Researcher: The target is the small subunit of a bacterial NADH-dependent nitrite reductase: MTQALKTRENTDIQQWMTVCTVTDIFPNTGVCALVEGQQVAIFRVQTNGEDKVFALSNYDPFSKANVLSRGILGDRQGVIKVASPIYKQNFNLATGECLDDESVSVPSYPVQIVDGNVQIGV

The starting design is an 88-residue minibinder: MEIGKKYKLKFKFEDKEVELKLEKIDENQFAVLDVENIEDGIDAQAVRLIIEDGVPKFQVQFVDLSKNKLVSIIKTLPADEEIEEIEE

Predicted starting complex, target first:
Amino acid sequence: MTQALKTRENTDIQQWMTVCTVTDIFPNTGVCALVEGQQVAIFRVQTNGEDKVFALSNYDPFSKANVLSRGILGDRQGVIKVASPIYKQNFNLATGECLDDESVSVPSYPVQIVDGNVQIGV
Amino acid sequence: MEIGKKYKLKFKFEDKEVELKLEKIDENQFAVLDVENIEDGIDAQAVRLIIEDGVPKFQVQFVDLSKNKLVSIIKTLPADEEIEEIEE
């Protein structure tokens, strides 16, 4: 009996798109930008003077509105997260997984800072 | 103003009276919970309190979602009597 397996992981970023500079985002807030016609929420998390960026879809499936970029940043027991401004469900900034409902997540995007520029992988 | 309390901020932006519902989340920062009377394709992202030459001011960050990149607009307001605390 032959088992045909395959999952080929192609984790290819086709290109890095510069969206803004890191200083275009207030520390510990988010902004929304269109990236290939999709609303992407980009968050600047500043800890001990160091900036990290995270990117999620701006769409909040609980409120059915594009509002996550206005969310409230924080952490829950060391997990960096954003709370939606509408009903306050929390999403893991790195993964997009909802911390309040294991069956819900939002898309996350590859993101990096290069020479002060915030870039989204598409 | 106290962390966790909610506030209403009204001001003119592009010939409209914009109204923001805010929650104070840090000493100098507010999250935008709701936005009223803003032009389609524009959204308000954050409000922070700054001191400029000894004068307190609000900085409101807007984004224009009509382009495939971040288009940010900063509106600066006097921080005097245009903000009021609201209940939940």
């Amino acid at each position: 009996m032959t088992q045909a397996l395959k999952t080929r992981e192609n984790t290819d970023i086709q290109q890095w798109m510069t969206v803004c500079t890191v200083t275009d985002i207030f520390p510990n807030t988010g902004v929304c930008a269109l990236v290939e016609g999709q609303q992407v929420a980009i968050f600047r998390v500043q800890t001990n003077g160091e900036d990290k960026v995270f990117a999620l879809s701006n769409y909040d499936p609980f409120s059915k509105a594009n509002v996550l970029s206005r969310g409230i940043l924080g952490d829950r027991q060391g997990v960096i997260k954003v709370a939606s401004p509408i009903y306050k469900q929390n999403f893991n900034l790195a993964t997009g997984e909802c911390l309040d409902d294991e069956s819900v997540s939002v898309p996350s995007y590859p993101v990096q800072i290069v020479d002060g520029n915030v870039q989204i992988g598409v | 103003m106290e962390i966790g309390k909610k506030y209403k901020l009204k001001f003119k932006f592009e010939d409209k009276e914009v109204e923001l519902k805010l929650e104070k989340i840090d000493e100098n920062q507010f999250a935008v919970l709701d936005v009223e009377n803003i032009e389609d394709g524009i959204d308000a992202q954050a409000v922070r309190l700054i001191i400029e030459d000894g004068v307190p001011k609000f900085q409101v960050q807007f984004v224009d979602l009509s382009k495939n990149k971040l288009v940010s607009i900063i509106k600066t307001l006097p921080a005097d009597e245009e903000i009021e605390e609201i209940e939940e």

What is the site like?

Modeller: It spans a hydrophobic patch around the target's Phe26 and Val31, a strand including Ile72, and charged Arg70 and Lys88. All structures and outcomes here are computed predictions, not laboratory measurements. Each step changes the binder and is compared with the current lead, initially the starting design.

Researcher: What about arginine 48 to leucine with valine 63 to leucine? Arg48 rests on target Phe26, while Val63 grazes target Val31 and Cys32.

Modeller: The pair is predicted to be deleterious. Leu48 keeps Phe26 and Leu63 packs against Val31 and Cys32, but binder Gln45 rearranges its hydrogen bonds and binder Gln61 loses one. The added bulk may displace neighbours.

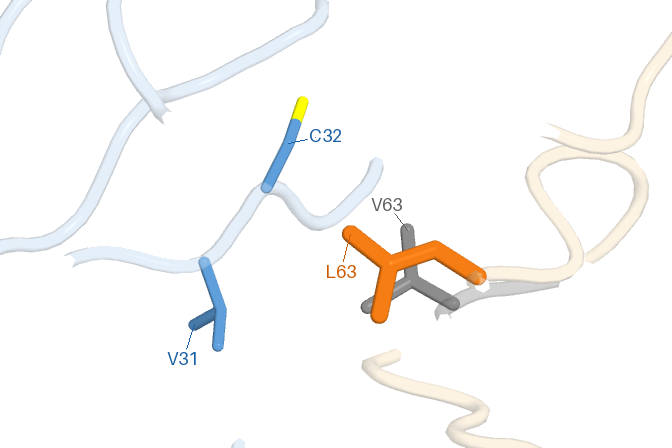
Valine 63 to leucine beside target Val31 and Cys32, with the old side chain gray, the new one orange and target residues blue. Dashes in these pictures mark polar contacts in a single prediction; the text counts only contacts that most of the models share.

Researcher: And phenylalanine 30 to leucine with glutamine 61 to leucine? Phe30 has no steady contact; Gln61 touches target Phe26 and hydrogen-bonds to target Asp24's backbone.

Modeller: This is predicted to be beneficial and becomes the current lead. Leu30 also lacks steady contact, and Leu61 keeps only Phe26. Leucine may suit that aromatic ring, though either change could be responsible.

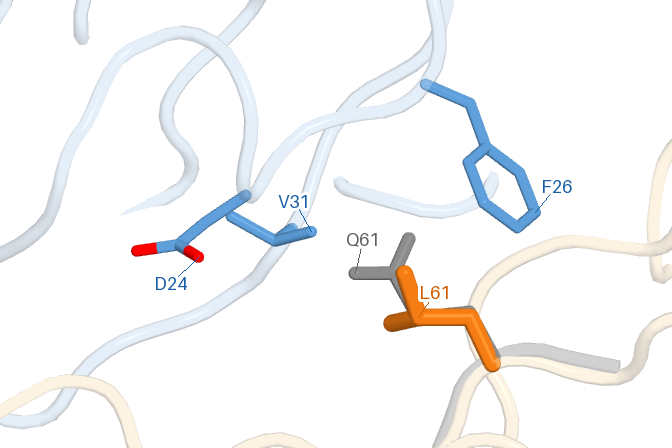
Glutamine 61 to leucine near target Asp24, Phe26 and Val31.

Researcher: Take glutamine 45 to asparagine with leucine 61 to lysine. On the target, Gln45 touches Val31 and hydrogen-bonds to Ser69 and Cys32's backbone; Leu61 touches Phe26.

Modeller: Together they are predicted to be strongly deleterious. Lys61 keeps Phe26 and bonds to target Asp24's backbone, but Asn45 retains only Ser69. The shorter amide probably cannot span its partners.

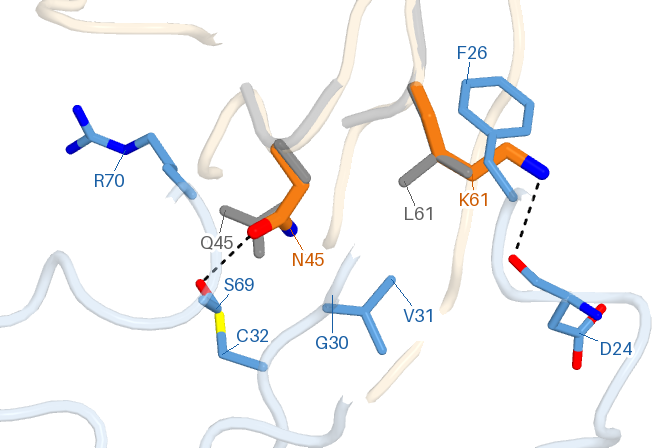
Glutamine 45 to asparagine and leucine 61 to lysine, with target Phe26, Val31, Cys32 and Ser69.

Researcher: How about isoleucine 25 to lysine with alanine 44 to methionine? Ile25 lies against target Ile72, and Ala44 brushes target Arg70.

Modeller: The step is predicted to be severely deleterious, with no reliable placement of the binder. A charge beside hydrophobic Ile72 or crowding near Arg70 are possible causes.

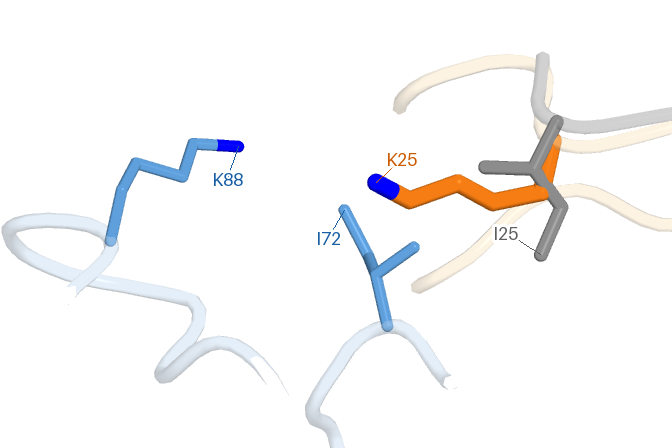
Isoleucine 25 to lysine, laid onto the earlier pose, near target Ile72 and Lys88.

Researcher: And alanine 31 to serine with leucine 33 to valine? Ala31 contacts target Ile72; Leu33 contacts target Pro85 and bonds through its backbone to target Arg70.

Modeller: That is predicted to be deleterious. Ser31 keeps Ile72 and adds a bond to Arg70's backbone, while Val33 keeps its backbone bond but loses Pro85. The lost packing may outweigh the new bond.

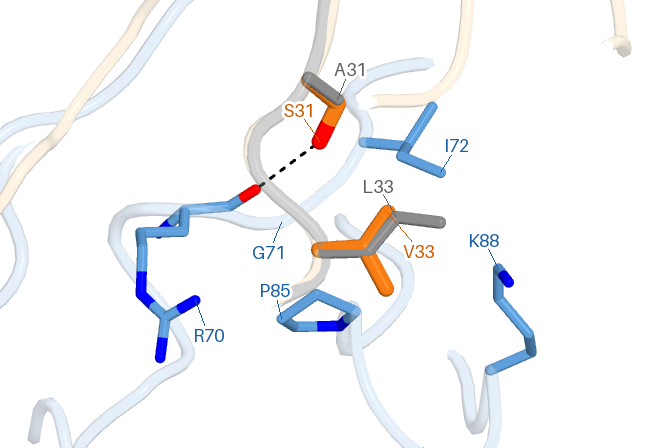
Leucine 33 to valine and alanine 31 to serine, with target Arg70, Ile72 and Pro85.

Researcher: What of isoleucine 25 to valine with aspartate 34 to glutamate? Ile25 meets target Ile72, and Asp34 skims target Arg70.

Modeller: The combination is predicted to be beneficial, so both changes enter the current lead. Val25 and Glu34 touch what their predecessors did, leaving the gain unexplained.

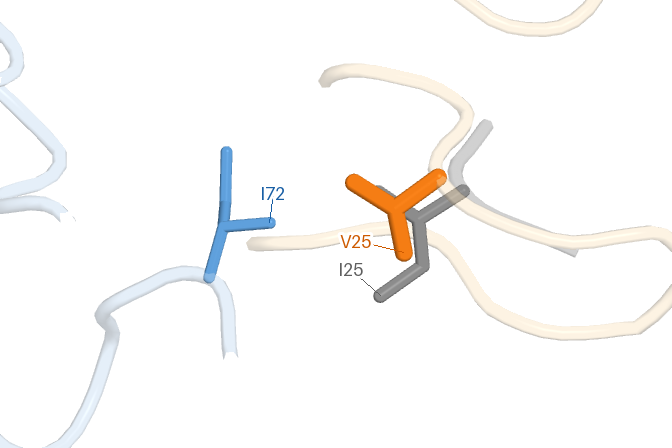
Isoleucine 25 to valine beside target Ile72.

Researcher: Consider glutamine 45 to valine, replacing the amide that reaches target Val31, Cys32 and Ser69.

Modeller: By itself, this is predicted to be strongly deleterious. Val45 packs against target Val31 and Arg70, but its side chain cannot hydrogen-bond. The polar groups at Cys32 and Ser69 apparently need a partner.

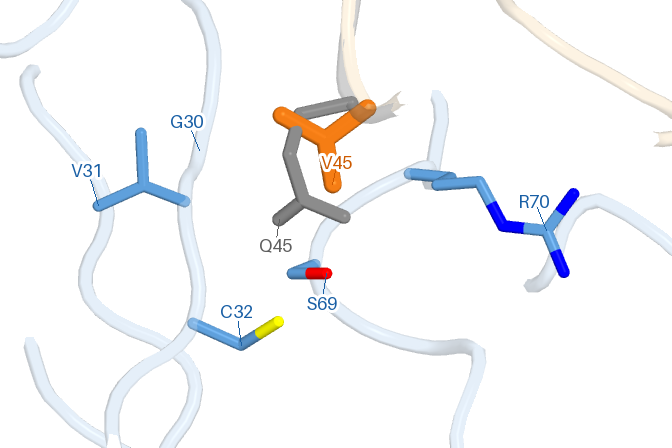
Glutamine 45 to valine among target Val31, Cys32, Ser69 and Arg70.

Researcher: And leucine 33 to glycine, where leucine covers target Pro85 and makes a backbone bond to target Arg70?

Modeller: Its effect is predicted to be heavily deleterious. The backbone bond survives, but the Pro85 contact goes, and binder Leu70 leaves target Ala33. As with valine, reach seems to matter, and glycine may also loosen the strand.

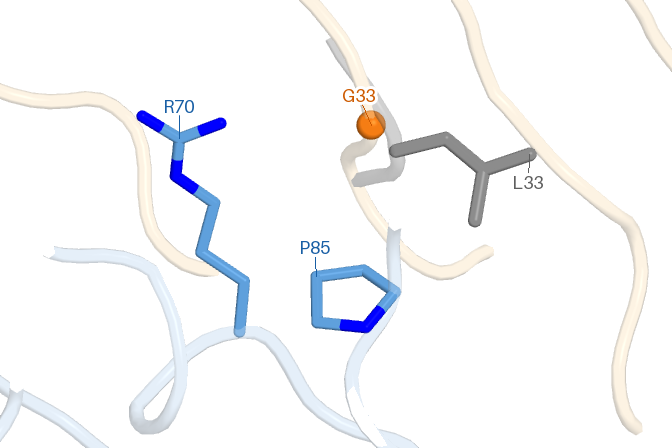
Leucine 33 to glycine near target Arg70 and Pro85.

Researcher: What about asparagine 68 to glutamine? In the current lead, this loop residue only grazes target Leu34, Glu36 and Gly37.

Modeller: The change is predicted to be beneficial and is carried forward. Gln68 hydrogen-bonds to the backbones of Glu36 and Gly37, probably because an extra methylene brings its amide within range. Binder Ala44 also gains a backbone bond to target Arg70.

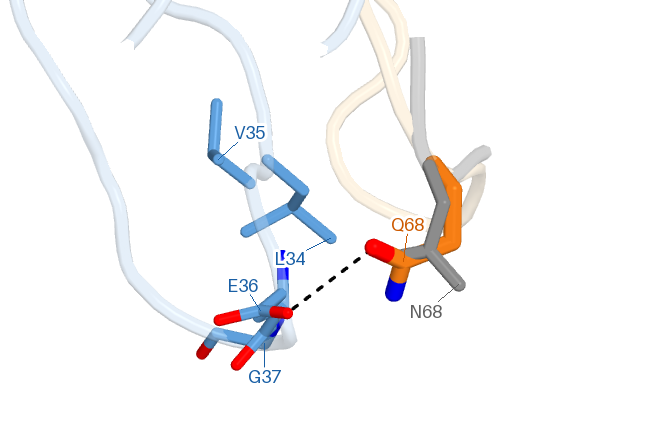
Asparagine 68 to glutamine beside target Leu34, Glu36 and Gly37.

Researcher: Take glutamate 34 to arginine with leucine 70 to aspartate. Glu34 brushes target Arg70. Binder Leu70 nestles among the target's Cys20, Asp24, Val31 and Ala33, its backbone bonded to Val19's.

Modeller: These are predicted to be severely deleterious, and no dependable pose emerges. Aspartate would put charge into a largely hydrophobic pocket, and arginine could repel target Arg70; either might contribute.

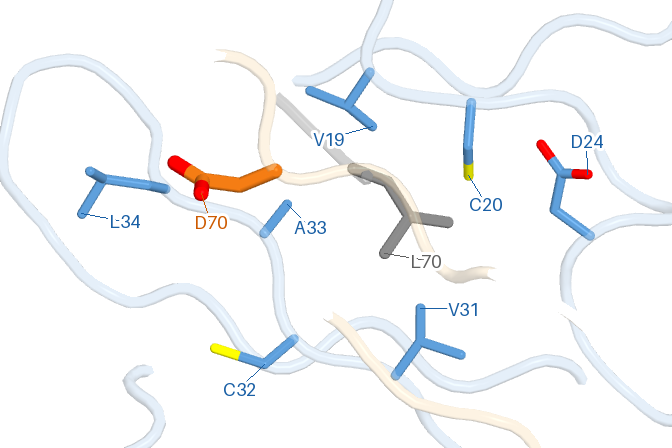
Leucine 70 to aspartate among target Val19, Cys20, Asp24, Val31 and Ala33.

Researcher: And glutamate 34 to phenylalanine with isoleucine 74 to valine? Glu34 skims target Arg70, while Ile74 touches target Phe26.

Modeller: This is predicted to be neutral, so the current lead stays. Phe34 finds target Ile86 and Val74 keeps Phe26. Both positions may be tolerant, or their effects may cancel.

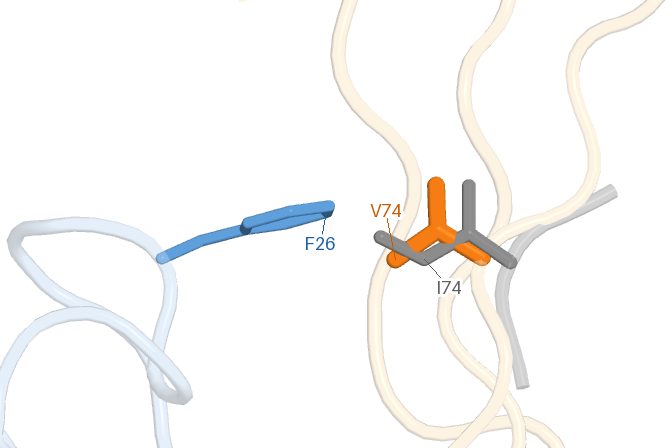
Isoleucine 74 to valine beside target Phe26.

Researcher: How about arginine 48 to glutamine with leucine 61 to lysine? Both old residues contact target Phe26, and Leu61 now also touches target Val31.

Modeller: The pair is predicted to be neutral. Both keep Phe26, presumably through their methylene groups, and Lys61 trades Val31 for target Asp24's backbone. That points to Asn45 as the likelier problem in the earlier step with Lys61.

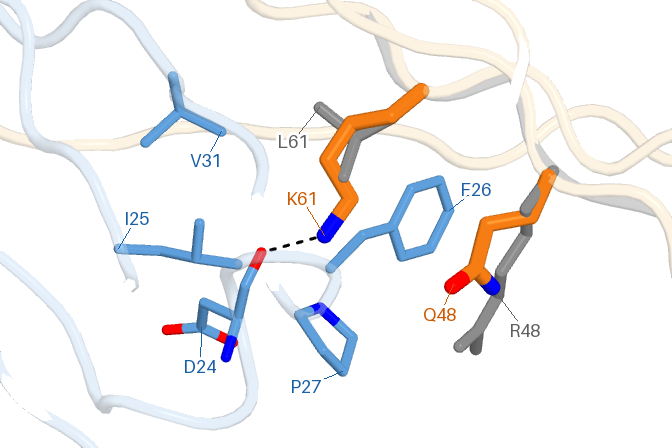
Leucine 61 to lysine and arginine 48 to glutamine, with target Asp24, Phe26 and Val31.

Researcher: And leucine 61 to lysine with lysine 69 to proline? Leu61 touches target Phe26 and Val31; Lys69 touches target Val19 and shares a backbone bond with target Leu34.

Modeller: Again the step is predicted to be neutral. Lys61 makes the same trade, and Pro69 keeps Val19 but, lacking an amide hydrogen, loses the Leu34 bond. A new bond from binder Ser72 to target Asp24 may help compensate.

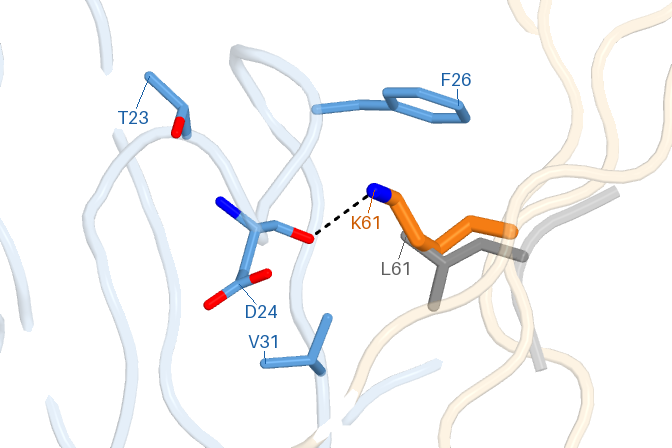
Leucine 61 to lysine near target Asp24, Phe26 and Val31.

Researcher: Consider glutamine 45 to tyrosine with glutamine 68 to histidine. On the target, Gln45 engages Val31, Cys32 and Ser69, while Gln68 bonds to Glu36 and Gly37.

Modeller: Swapping both is predicted to be strongly deleterious. Tyr45 keeps only Val31, His68 merely brushes target Leu34, and two backbone bonds elsewhere disappear. Rigid rings probably cannot reproduce the glutamines' bonding geometry.

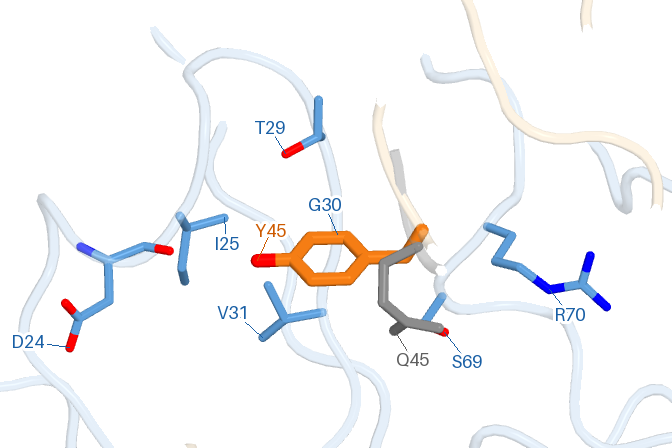
Glutamine 45 to tyrosine near target Val31, Ser69 and Arg70.

Researcher: What about glutamate 23 to glutamine? Glu23 forms a salt bridge with target Lys88.

Modeller: Removing that charge is predicted to be neutral. Gln23 hydrogen-bonds to Lys88 instead, which seems sufficient.

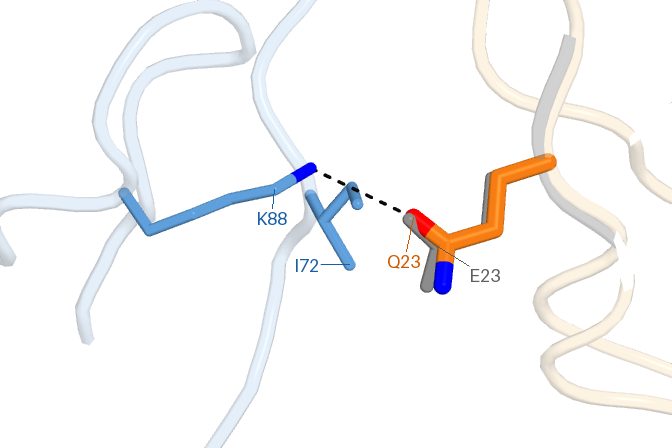
Glutamate 23 to glutamine near target Ile72 and Lys88.

Researcher: And leucine 70 to isoleucine with proline 78 to aspartate? Leu70 fills the pocket by target Cys20, Asp24, Val31 and Ala33, bonding to target Val19; Pro78 has no steady contact.

Modeller: This is predicted to be deleterious. Ile70 keeps only Cys20 and Val31, and Asp78 makes no lasting contact. Branching next to the backbone may fit the pocket poorly, though losing proline could matter too.

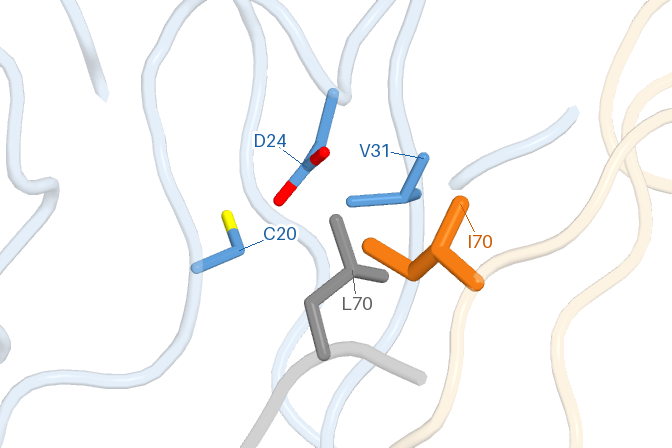
Leucine 70 to isoleucine, with the old binder laid onto the new pose, near target Cys20, Asp24 and Val31.

Researcher: Take arginine 48 to asparagine with valine 63 to isoleucine. Arg48 rests on target Phe26, and Val63 grazes target Val31 and Cys32.

Modeller: The result is predicted to be severely deleterious, with no trustworthy pose. Asparagine may be too short for Phe26, or isoleucine too bulky.

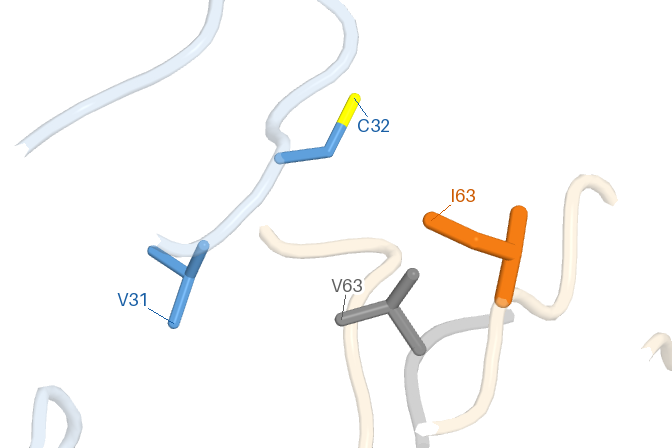
Valine 63 to isoleucine beside target Val31 and Cys32.

Researcher: Which design is best overall?

Modeller: The one carrying Val25, Leu30, Glu34, Leu61 and Gln68, which is predicted to be far better than the start, with a confidently modelled interface: MEIGKKYKLKFKFEDKEVELKLEKVDENQLAVLEVENIEDGIDAQAVRLIIEDGVPKFQVLFVDLSKQKLVSIIKTLPADEEIEEIEE

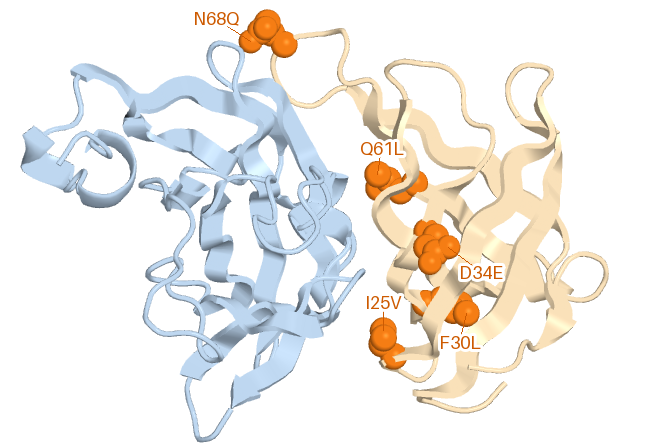
The final complex, with the target pale blue, the binder pale orange and side chains that differ from the start as orange spheres.

Researcher: What does this target want from a binder?

Modeller: The predictions favor glutamines at binder positions 45, bridging target Cys32 and Ser69, and 68, reaching the backbone of target Glu36 and Gly37. They favor leucine at 33 over target Pro85 and at 70 in the pocket by target Val31, with small hydrophobic residues at 25 and 31 against target Ile72. Binder positions 48, 61 and 74 cover target Phe26 and tolerate some variety. Binder Asp43 pairs with target Arg70, while a neutral amide suffices opposite target Lys88.

They argue against replacing Gln45 or shrinking Leu33. Less certainly, since those changes come in pairs, they disfavor charge at binder positions 25 and 70 and extra bulk at 44 and 63.